Student: What chemical problem does this site on the ubiquitin Mut7-C domain-containing protein from Geobacteraceae pose for an antibody Fv?

The target sequence is: MIEVTVNLLATFRTDRFKEEQQHVPEGTTVGSMVSAFGICEKEVGMALVNGRHAPMAHPLSHGDVLHLAPWIAGG

The starting Fv is: VH: EVQLVESGGGLVQPGGSLRLSCAASGFTSSDSYMHWVRQAPGKGLEWVASINTNNGGTSYADSVKGRFTISADTSKNTAYLQMNSLRAEDTAVYYCARQEFGGEFYWGQGTLVTVSS VL: DIQMTQSPSSLSASVGDRVTITCRASQSIDFFFAWYQQKPGKAPKLLIYSATSLQSGVPSRFSGSRSGTDFTLTISSLQPEDFATYYCQQYYTLPLTFGQGTKVEIK

A model of the two together, with the target as the first chain:
């Protein structure tokens, strides 16, 4: 198991959380985290792992900080 | 090499119409958010309209609602701005801007629209 | 609408100077923020996206930082080709809004 800190922005927070630590299996990707939160991948406009842009297939490591944001947060 | 090319600008009388095109090339994903942003001579940047190419959702600045229509043809990687009932205050260079996954914005060279009698 | 207040409106600096331009958002916009450079007769060129990420092909003398709703563009050593107008932009919500610009002139 690895520990990842997840920050959700804007409408992704609705009925979820702003910031949480997640304990997930080794080999978990950005895309699998998105899916686990019930977020459609096409609605994700930005994903940052430790402050750097990452694709959906990017594997996560223990201690990573993931930010997920829609294309446009409001509106 | 990614590229956006606007076309369709020109001189038109008040009340007239123009259709702008924004042709995209070199992008590896069809997923995008397309924006039209204009700049009046000697002025700053003003957002005009946007389209989410994934779901077709559109939004317009209050100053152009009911007069302008943004659309996209994803098979041609092209966005359009249909401008009707043009006014002198619509005179500007019109840029298309493509927002990519990750928050990068790419801009075309702009096309000049002049509305004058 | 989110107002982007940019300062200064203009500045004069010498080649080699460190230049700092600031932009304040009227509300929280997280990292939905960009810096652009625009030269006369040209389209805006993206320098910084996501508040701190350097666009590919942009010289490393450019950097962006964020503190709350305050955003800063820094040019560590001004070059002759950096003579331009700089704009900030938020893309947190529509309408997209831009700062009024900062004109950088070389002494």
């Amino acid at each position: 198991m690895i520990e990842v800190t997840v920050n959700l922005l804007a409408t992704f927070r609705t009925d979820r959380f702003k910031e949480e630590q997640q304990h997930v299996p080794e080999g978990t990707t950005v895309g699998s985290m998105v899916s686990a939160f019930g977020i459609c991948e096409k609605e994700v406009g930005m994903a940052l792992v430790n402050g750097r842009h990452a694709p959906m297939a990017h594997p996560l490591s223990h201690g990573d900080v993931l930010h997920l944001a829609p294309w446009i947060a409001g509106g | 090499e990614v590229q956006l090319v606007e076309s369709g600008g020109g001189l038109v009388q008040p009340g007239g119409s123009l259709r702008l095109s924004c042709a995209a090339s070199g992008f590896t994903s069809s997923d995008s958010y397309m924006h039209w942003v204009r700049q009046a001579p000697g002025k700053g940047l003003e957002w005009v309209a946007s389209i989410n190419t994934n779901n077709g959702g559109t939004s317009y600045a209050d100053s152009v609602k009911g007069r302008f229509t943004i659309s996209a043809d994803t098979s041609k990687n092209t966005a359009y701005l249909q401008m009707n009932s043009l006014r002198a205050e619509d005179t500007a260079v019109y840029y298309c801007a493509r927002q990519e996954f990750g928050g990068e914005f790419y801009w075309g060279q702009g096309t000049l629209v002049t509305v004058s009698s | 609408d989110i107002q982007m207040t940019q300062s200064p409106s203009s500045l004069s600096a010498s080649v080699g100077d460190r230049v700092t331009i600031t932009c304040r958002a009227s509300q929280s916009i997280d990292f939905f923020f960009a810096w652009y450079q625009q030269k006369p007769g040209k389209a805006p060129k993206l320098l910084i996206y996501s508040a701190t990420s350097l666009q590919s092909g942009v010289p490393s003398r450019f950097s962006g930082s964020r503190s709350g709703t305050d955003f800063t563009l820094t040019i560590s050593s001004l070059q002759p080709e950096d003579f331009a107008t700089y704009y900030c932009q938020q893309y947190y919500t529509l309408p997209l809004t831009f700062g009024q610009g900062t004109k950088v002139e070389i002494k």

Tutor: The site mixes nonpolar side chains, exposed backbone and charged groups. Burying nonpolar surface generally pays, but polar groups stripped of water need new partners. Every structure and verdict on binding here is a prediction from a modeled interface, not a measurement. H: and L: mark the binder's heavy and light chains, and target residues have no prefix. Numbering is sequential along each chain.

Student: What does H:G102T do?

Tutor: It is strongly disfavored by the calculation. In CDR-H3, H:G102 makes a backbone hydrogen bond with the backbone of G45. With threonine, the binder cannot be placed reliably, so there are no new contacts to compare. A branched side chain may crowd the site or forbid a loop shape that glycine allows. The starting design remains the parent, the best so far, on which the next step builds.

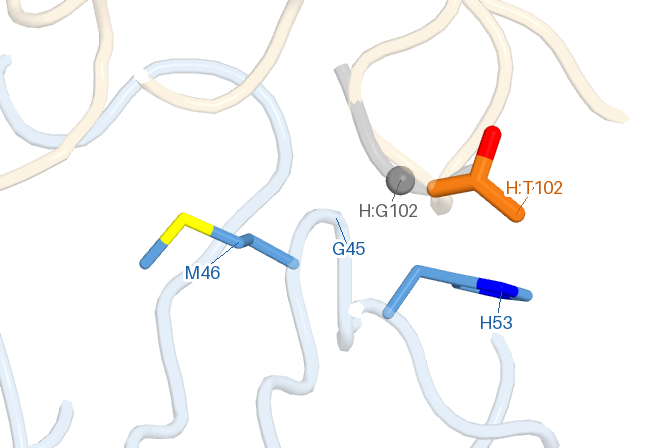
H:G102T near G45, M46 and H53, with the old side chain gray, the new one orange and target residues blue. The close-ups each come from a single predicted structure, whose polar contacts are dashed; the text goes by what most predictions agree on, which may be fewer bonds.

Student: How about L:T93E/L:L94F?

Tutor: This pair is expected to help, and it becomes the parent. In CDR-L3, glutamate still rests against G74, though it loses threonine's hydrogen bond to that backbone. Phenylalanine takes over leucine's contact with I72, perhaps covering it more fully. Elsewhere, H:N54 meets K42 and L:F32 leaves L9. Neither substitution can be credited alone.

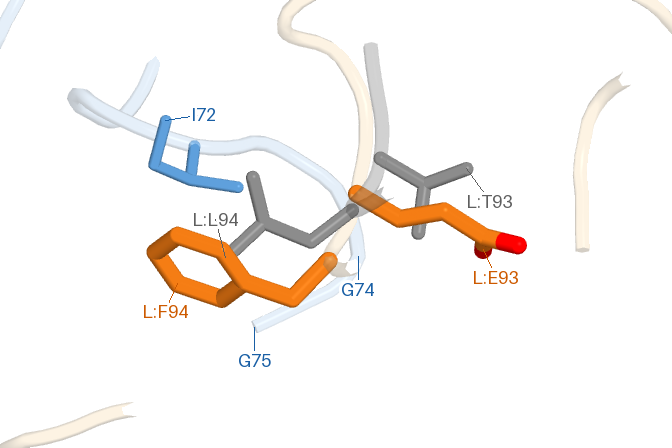
L:T93E/L:L94F beside I72, G74 and G75.

Student: What happens with H:F101P?

Tutor: The calculation disfavors it heavily, so the parent stays. This CDR-H3 phenylalanine lies across V44, G45, M46, A47, M56 and W71, and proline retains only W71. New contacts elsewhere, including a backbone bond between H:G103 and G45, do not compensate. Proline probably lacks the reach and flexibility this position needs.

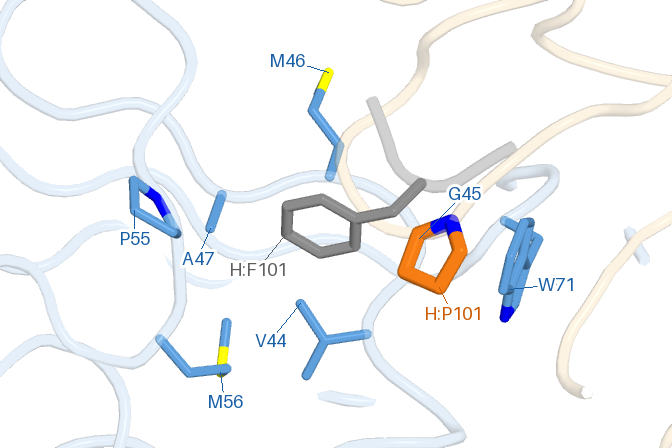
H:F101P with V44, G45, M46, A47, M56 and W71.

Student: And H:D31R?

Tutor: It is expected to hurt badly and is dropped. The CDR-H1 aspartate sits against K42, with which it forms a salt bridge in the starting design. Arginine touches K42 and W71 and hydrogen-bonds to the E41 backbone. Those added contacts do not explain the loss; the likely cost is placing a positive charge beside a lysine.

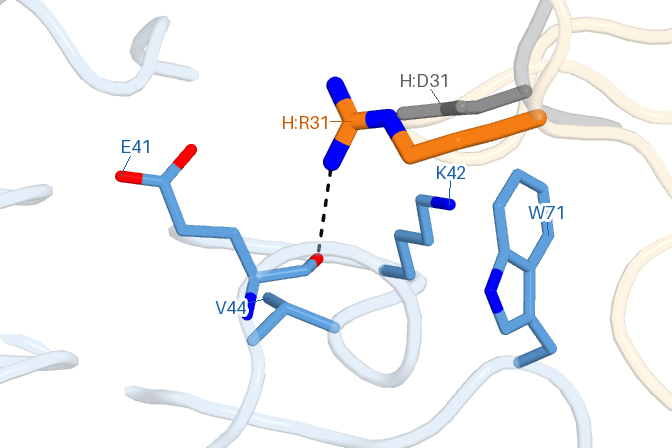
H:D31R next to E41, K42, V44 and W71.

Student: Where does H:F101K/L:Y91F lead?

Tutor: To a design favored by the calculation, and a new parent. Lysine gives up much of the ring's packing but keeps W71 and hydrogen-bonds to the backbones of E41 and V44. Its ammonium group suits carbonyl oxygens, while its hydrocarbon stem can lie against tryptophan. In CDR-L3, L:Y91 only grazes W71, I72 and A73, whereas the less polar phenylalanine settles against M46. This step does not separate their contributions.

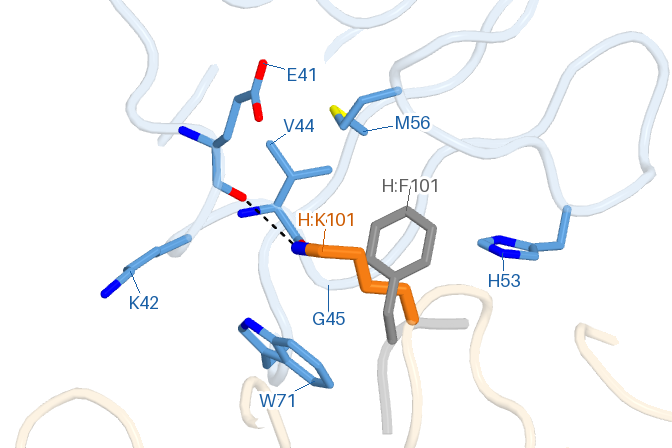
H:F101K among E41, K42, V44, G45 and W71.

Student: What about H:S32Y/L:Y49M?

Tutor: The prediction is essentially unchanged, and the parent is kept. Serine and tyrosine at H:32 both merely skim W71. The framework residue L:Y49 brushes H53, and methionine finds no lasting partner. Neither position seems to contribute much in this parent.

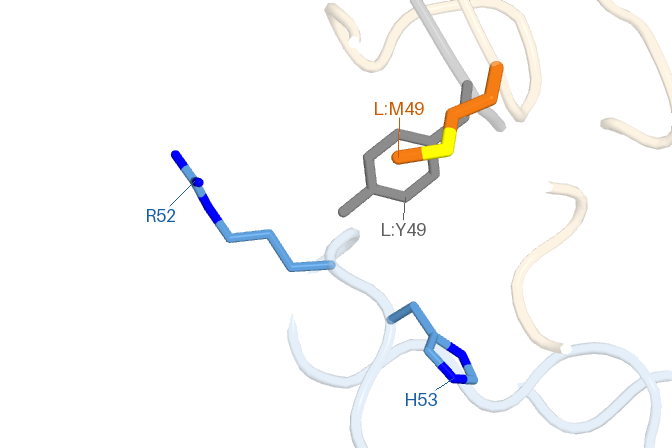
L:Y49M near R52 and H53.

Student: How does L:F32V fare?

Tutor: It is disfavored and left behind. The CDR-L1 phenylalanine spans a nonpolar patch of M46, A69, I72 and A73, while valine hardly reaches L9 and M46. L:D30 gains a salt bridge with R13, but that apparently cannot replace the ring's coverage.

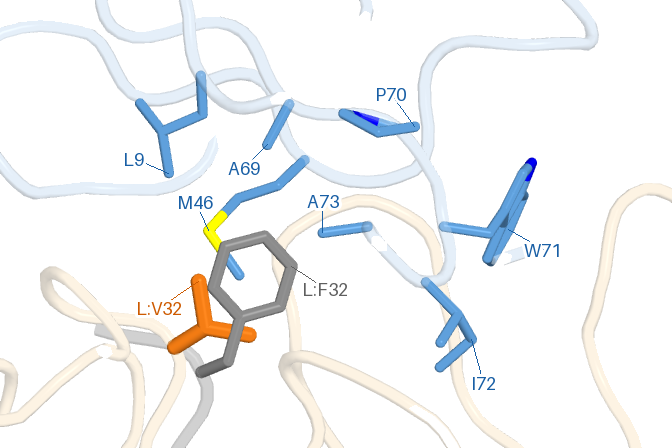
L:F32V facing L9, M46, A69, I72 and A73.

Student: And its neighbor, L:F31L?

Tutor: That is strongly favored by the calculation and is carried forward. Leucine keeps phenylalanine's contacts with L9, M46 and H67, losing L48. CDR-H3 also changes its grip: H:K101 pairs backbone to backbone with A47, H:G103 replaces H:G102 as the backbone partner of G45, and H:E104 hydrogen-bonds to H53. A smaller nonpolar side chain may let the Fv seat better while still covering the patch.

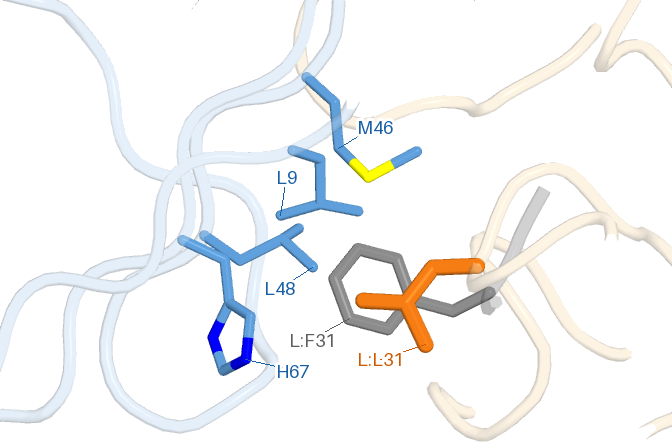
L:F31L against L9, M46, L48 and H67.

Student: What comes of H:S32T/L:F91S?

Tutor: The pair is expected to hurt, so neither is kept. Threonine at H:32 stays as marginal to W71 as serine. At L:91, serine loses the ring's contact with M46 and only brushes W71, I72 and A73. H:D31 also leaves W71, while H:N54 gains a bond to the K42 backbone. Lost packing on M46 is a plausible cause, though it is not isolated.

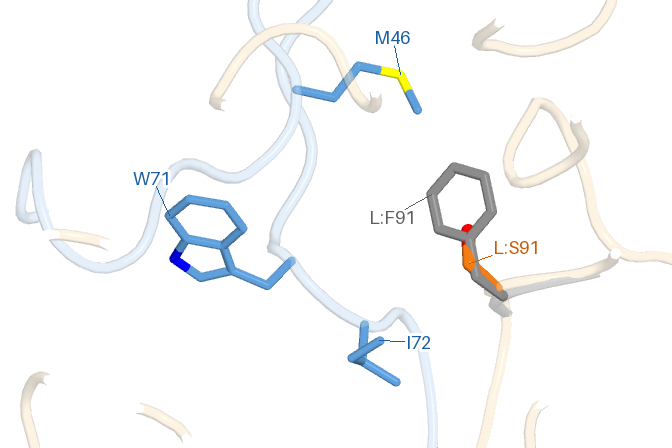
L:F91S with M46, W71 and I72.

Student: What is the verdict on L:F32A/L:S50Y?

Tutor: Strongly disfavored, so the parent stands. L:F32 here covers L9, M46, A69, P70, I72 and A73, and alanine holds none of them. In CDR-L2, tyrosine keeps serine's M46 contact and adds L48. The heavy chain regains the H:G102 bond to G45 but loses packing on K42 and the A47 bond. Given the valine result, the missing L:32 ring is the likelier culprit.

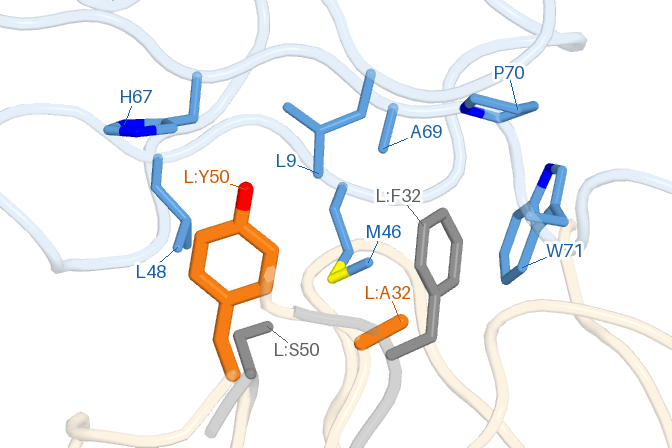
L:F32A/L:S50Y around L9, M46, L48, A69 and P70.

Student: How does H:Q99L/L:F94Y turn out?

Tutor: It is expected to hurt greatly and is discarded. In the parent, H:Q99 of CDR-H3 lies against W71 and hydrogen-bonds to its backbone, while L:F94 contacts I72. The variant has no trustworthy bound arrangement, so any explanation is tentative. Leucine's side chain cannot make that hydrogen bond, but tyrosine's added hydroxyl could also interfere.

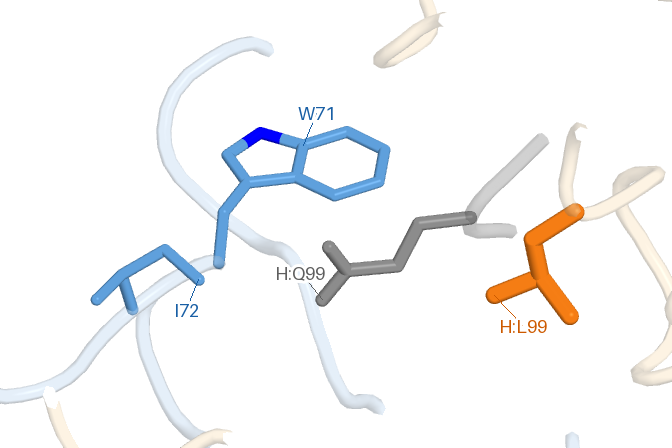
H:Q99L, overlaid on the parent's pose, beside W71 and I72.

Student: What about H:K101F/L:Y92D?

Tutor: The calculation disfavors this by a wide margin, and the parent is retained. Phenylalanine contacts V44, G45, A47 and M56 but loses lysine's bonds to the E41, V44 and A47 backbones. At L:92, aspartate preserves tyrosine's backbone bonds with A73 and G74 and its packing against A73. Elsewhere, L:L31 leaves M46. The lost lysine bonds may matter, as may a new charge beside nonpolar surface.

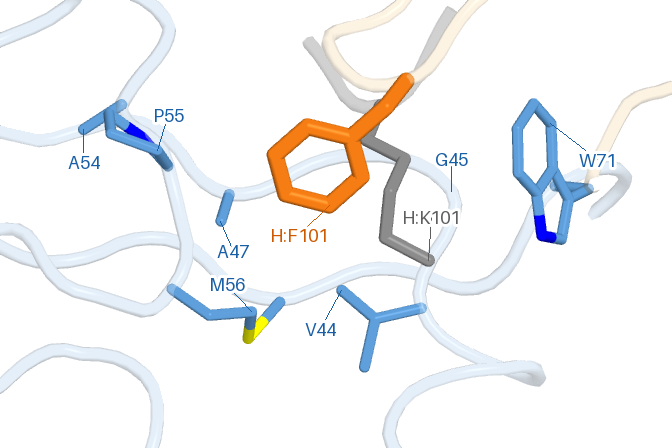
H:K101F among V44, G45, A47, M56 and W71.

Student: And H:Y33F/H:E100R?

Tutor: This step is expected to hurt and is not adopted. Either ring at H:33 lies against W71 and I72, and either residue at H:100 scarcely meets G45 and W71, so the direct contacts explain little. The damage may be indirect: H:S32 gains W71, but H:D31 loses both that contact and its salt bridge with K42.

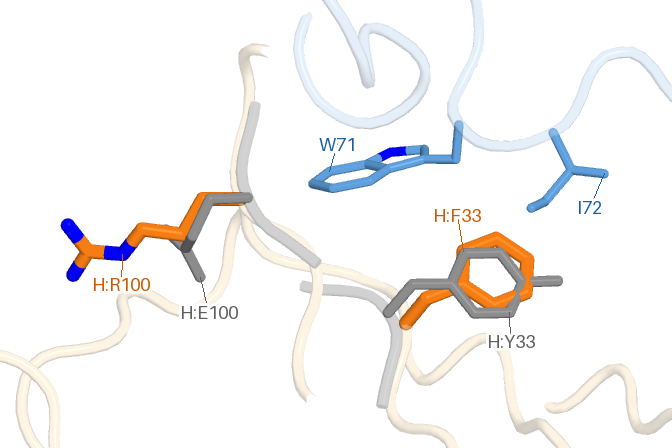
H:Y33F/H:E100R near W71 and I72.

Student: What does H:K101E give?

Tutor: A design disfavored by the calculation, so lysine stays. Glutamate trades the contacts with E41, V44, A47 and W71 for packing and a backbone-mediated hydrogen bond with H53. A carboxylate cannot donate hydrogen bonds to carbonyls, so this single substitution supports the idea that lysine's donor group matters.

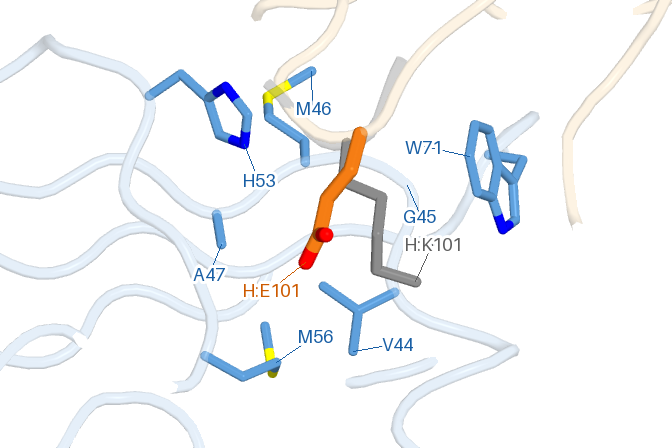
H:K101E with V44, A47, H53 and W71.

Student: How about L:L31G?

Tutor: It is expected to hurt, and leucine is kept. Leucine covers L9, M46 and H67, whereas glycine makes only glancing contact with L9 and M46. The L:D30 salt bridge to R13, the H:G103 bond to G45 and the L:S50 contact with M46 also disappear. Since leucine outperforms both phenylalanine and glycine in the predictions, the position seems to suit intermediate nonpolar bulk.

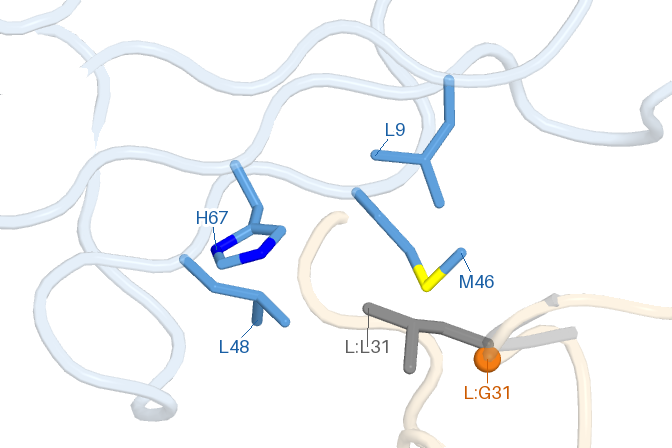
L:L31G beside L9, M46, L48 and H67.

Student: Which design comes out best overall?

Tutor: The one carrying H:F101K/L:F31L/L:Y91F/L:T93E/L:L94F. The calculation strongly favors it over the start, and its interface is modeled with confidence.

Its sequence is: VH: EVQLVESGGGLVQPGGSLRLSCAASGFTSSDSYMHWVRQAPGKGLEWVASINTNNGGTSYADSVKGRFTISADTSKNTAYLQMNSLRAEDTAVYYCARQEKGGEFYWGQGTLVTVSS VL: DIQMTQSPSSLSASVGDRVTITCRASQSIDLFFAWYQQKPGKAPKLLIYSATSLQSGVPSRFSGSRSGTDFTLTISSLQPEDFATYYCQQFYEFPLTFGQGTKVEIK

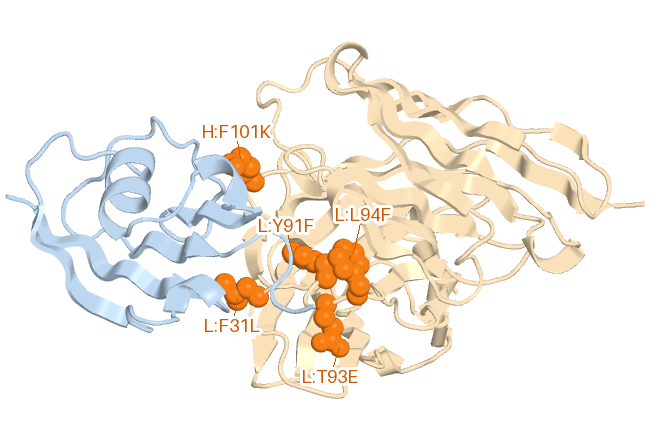
The whole final complex, with the target pale blue, the binder pale orange and side chains that differ from the start as orange spheres.

Student: So what does this target want from a binder?

Tutor: The predictions favor well-fitted nonpolar cover over L9, M46 and the stretch from A69 to A73. That means a phenylalanine ring at L:32 and a medium-sized leucine at L:31. Phenylalanines at L:91 and L:94 fit this picture, though each arrives with another substitution. H:Y33 covers W71 and I72.

They also favor hydrogen bonds to the target's backbone: from a long donor, lysine, at H:101, from glutamine at H:99, and through the binder's own backbone at H:G103 and L:Y92. The acidic H:D31 and L:D30 complement K42 and R13.

They argue against threonine at H:102, proline or glutamate at H:101, arginine facing K42, small residues at L:32, and either a bulky ring or no side chain at L:31. Extra contacts alone are not expected to improve binding when charge, size or backbone shape is mismatched.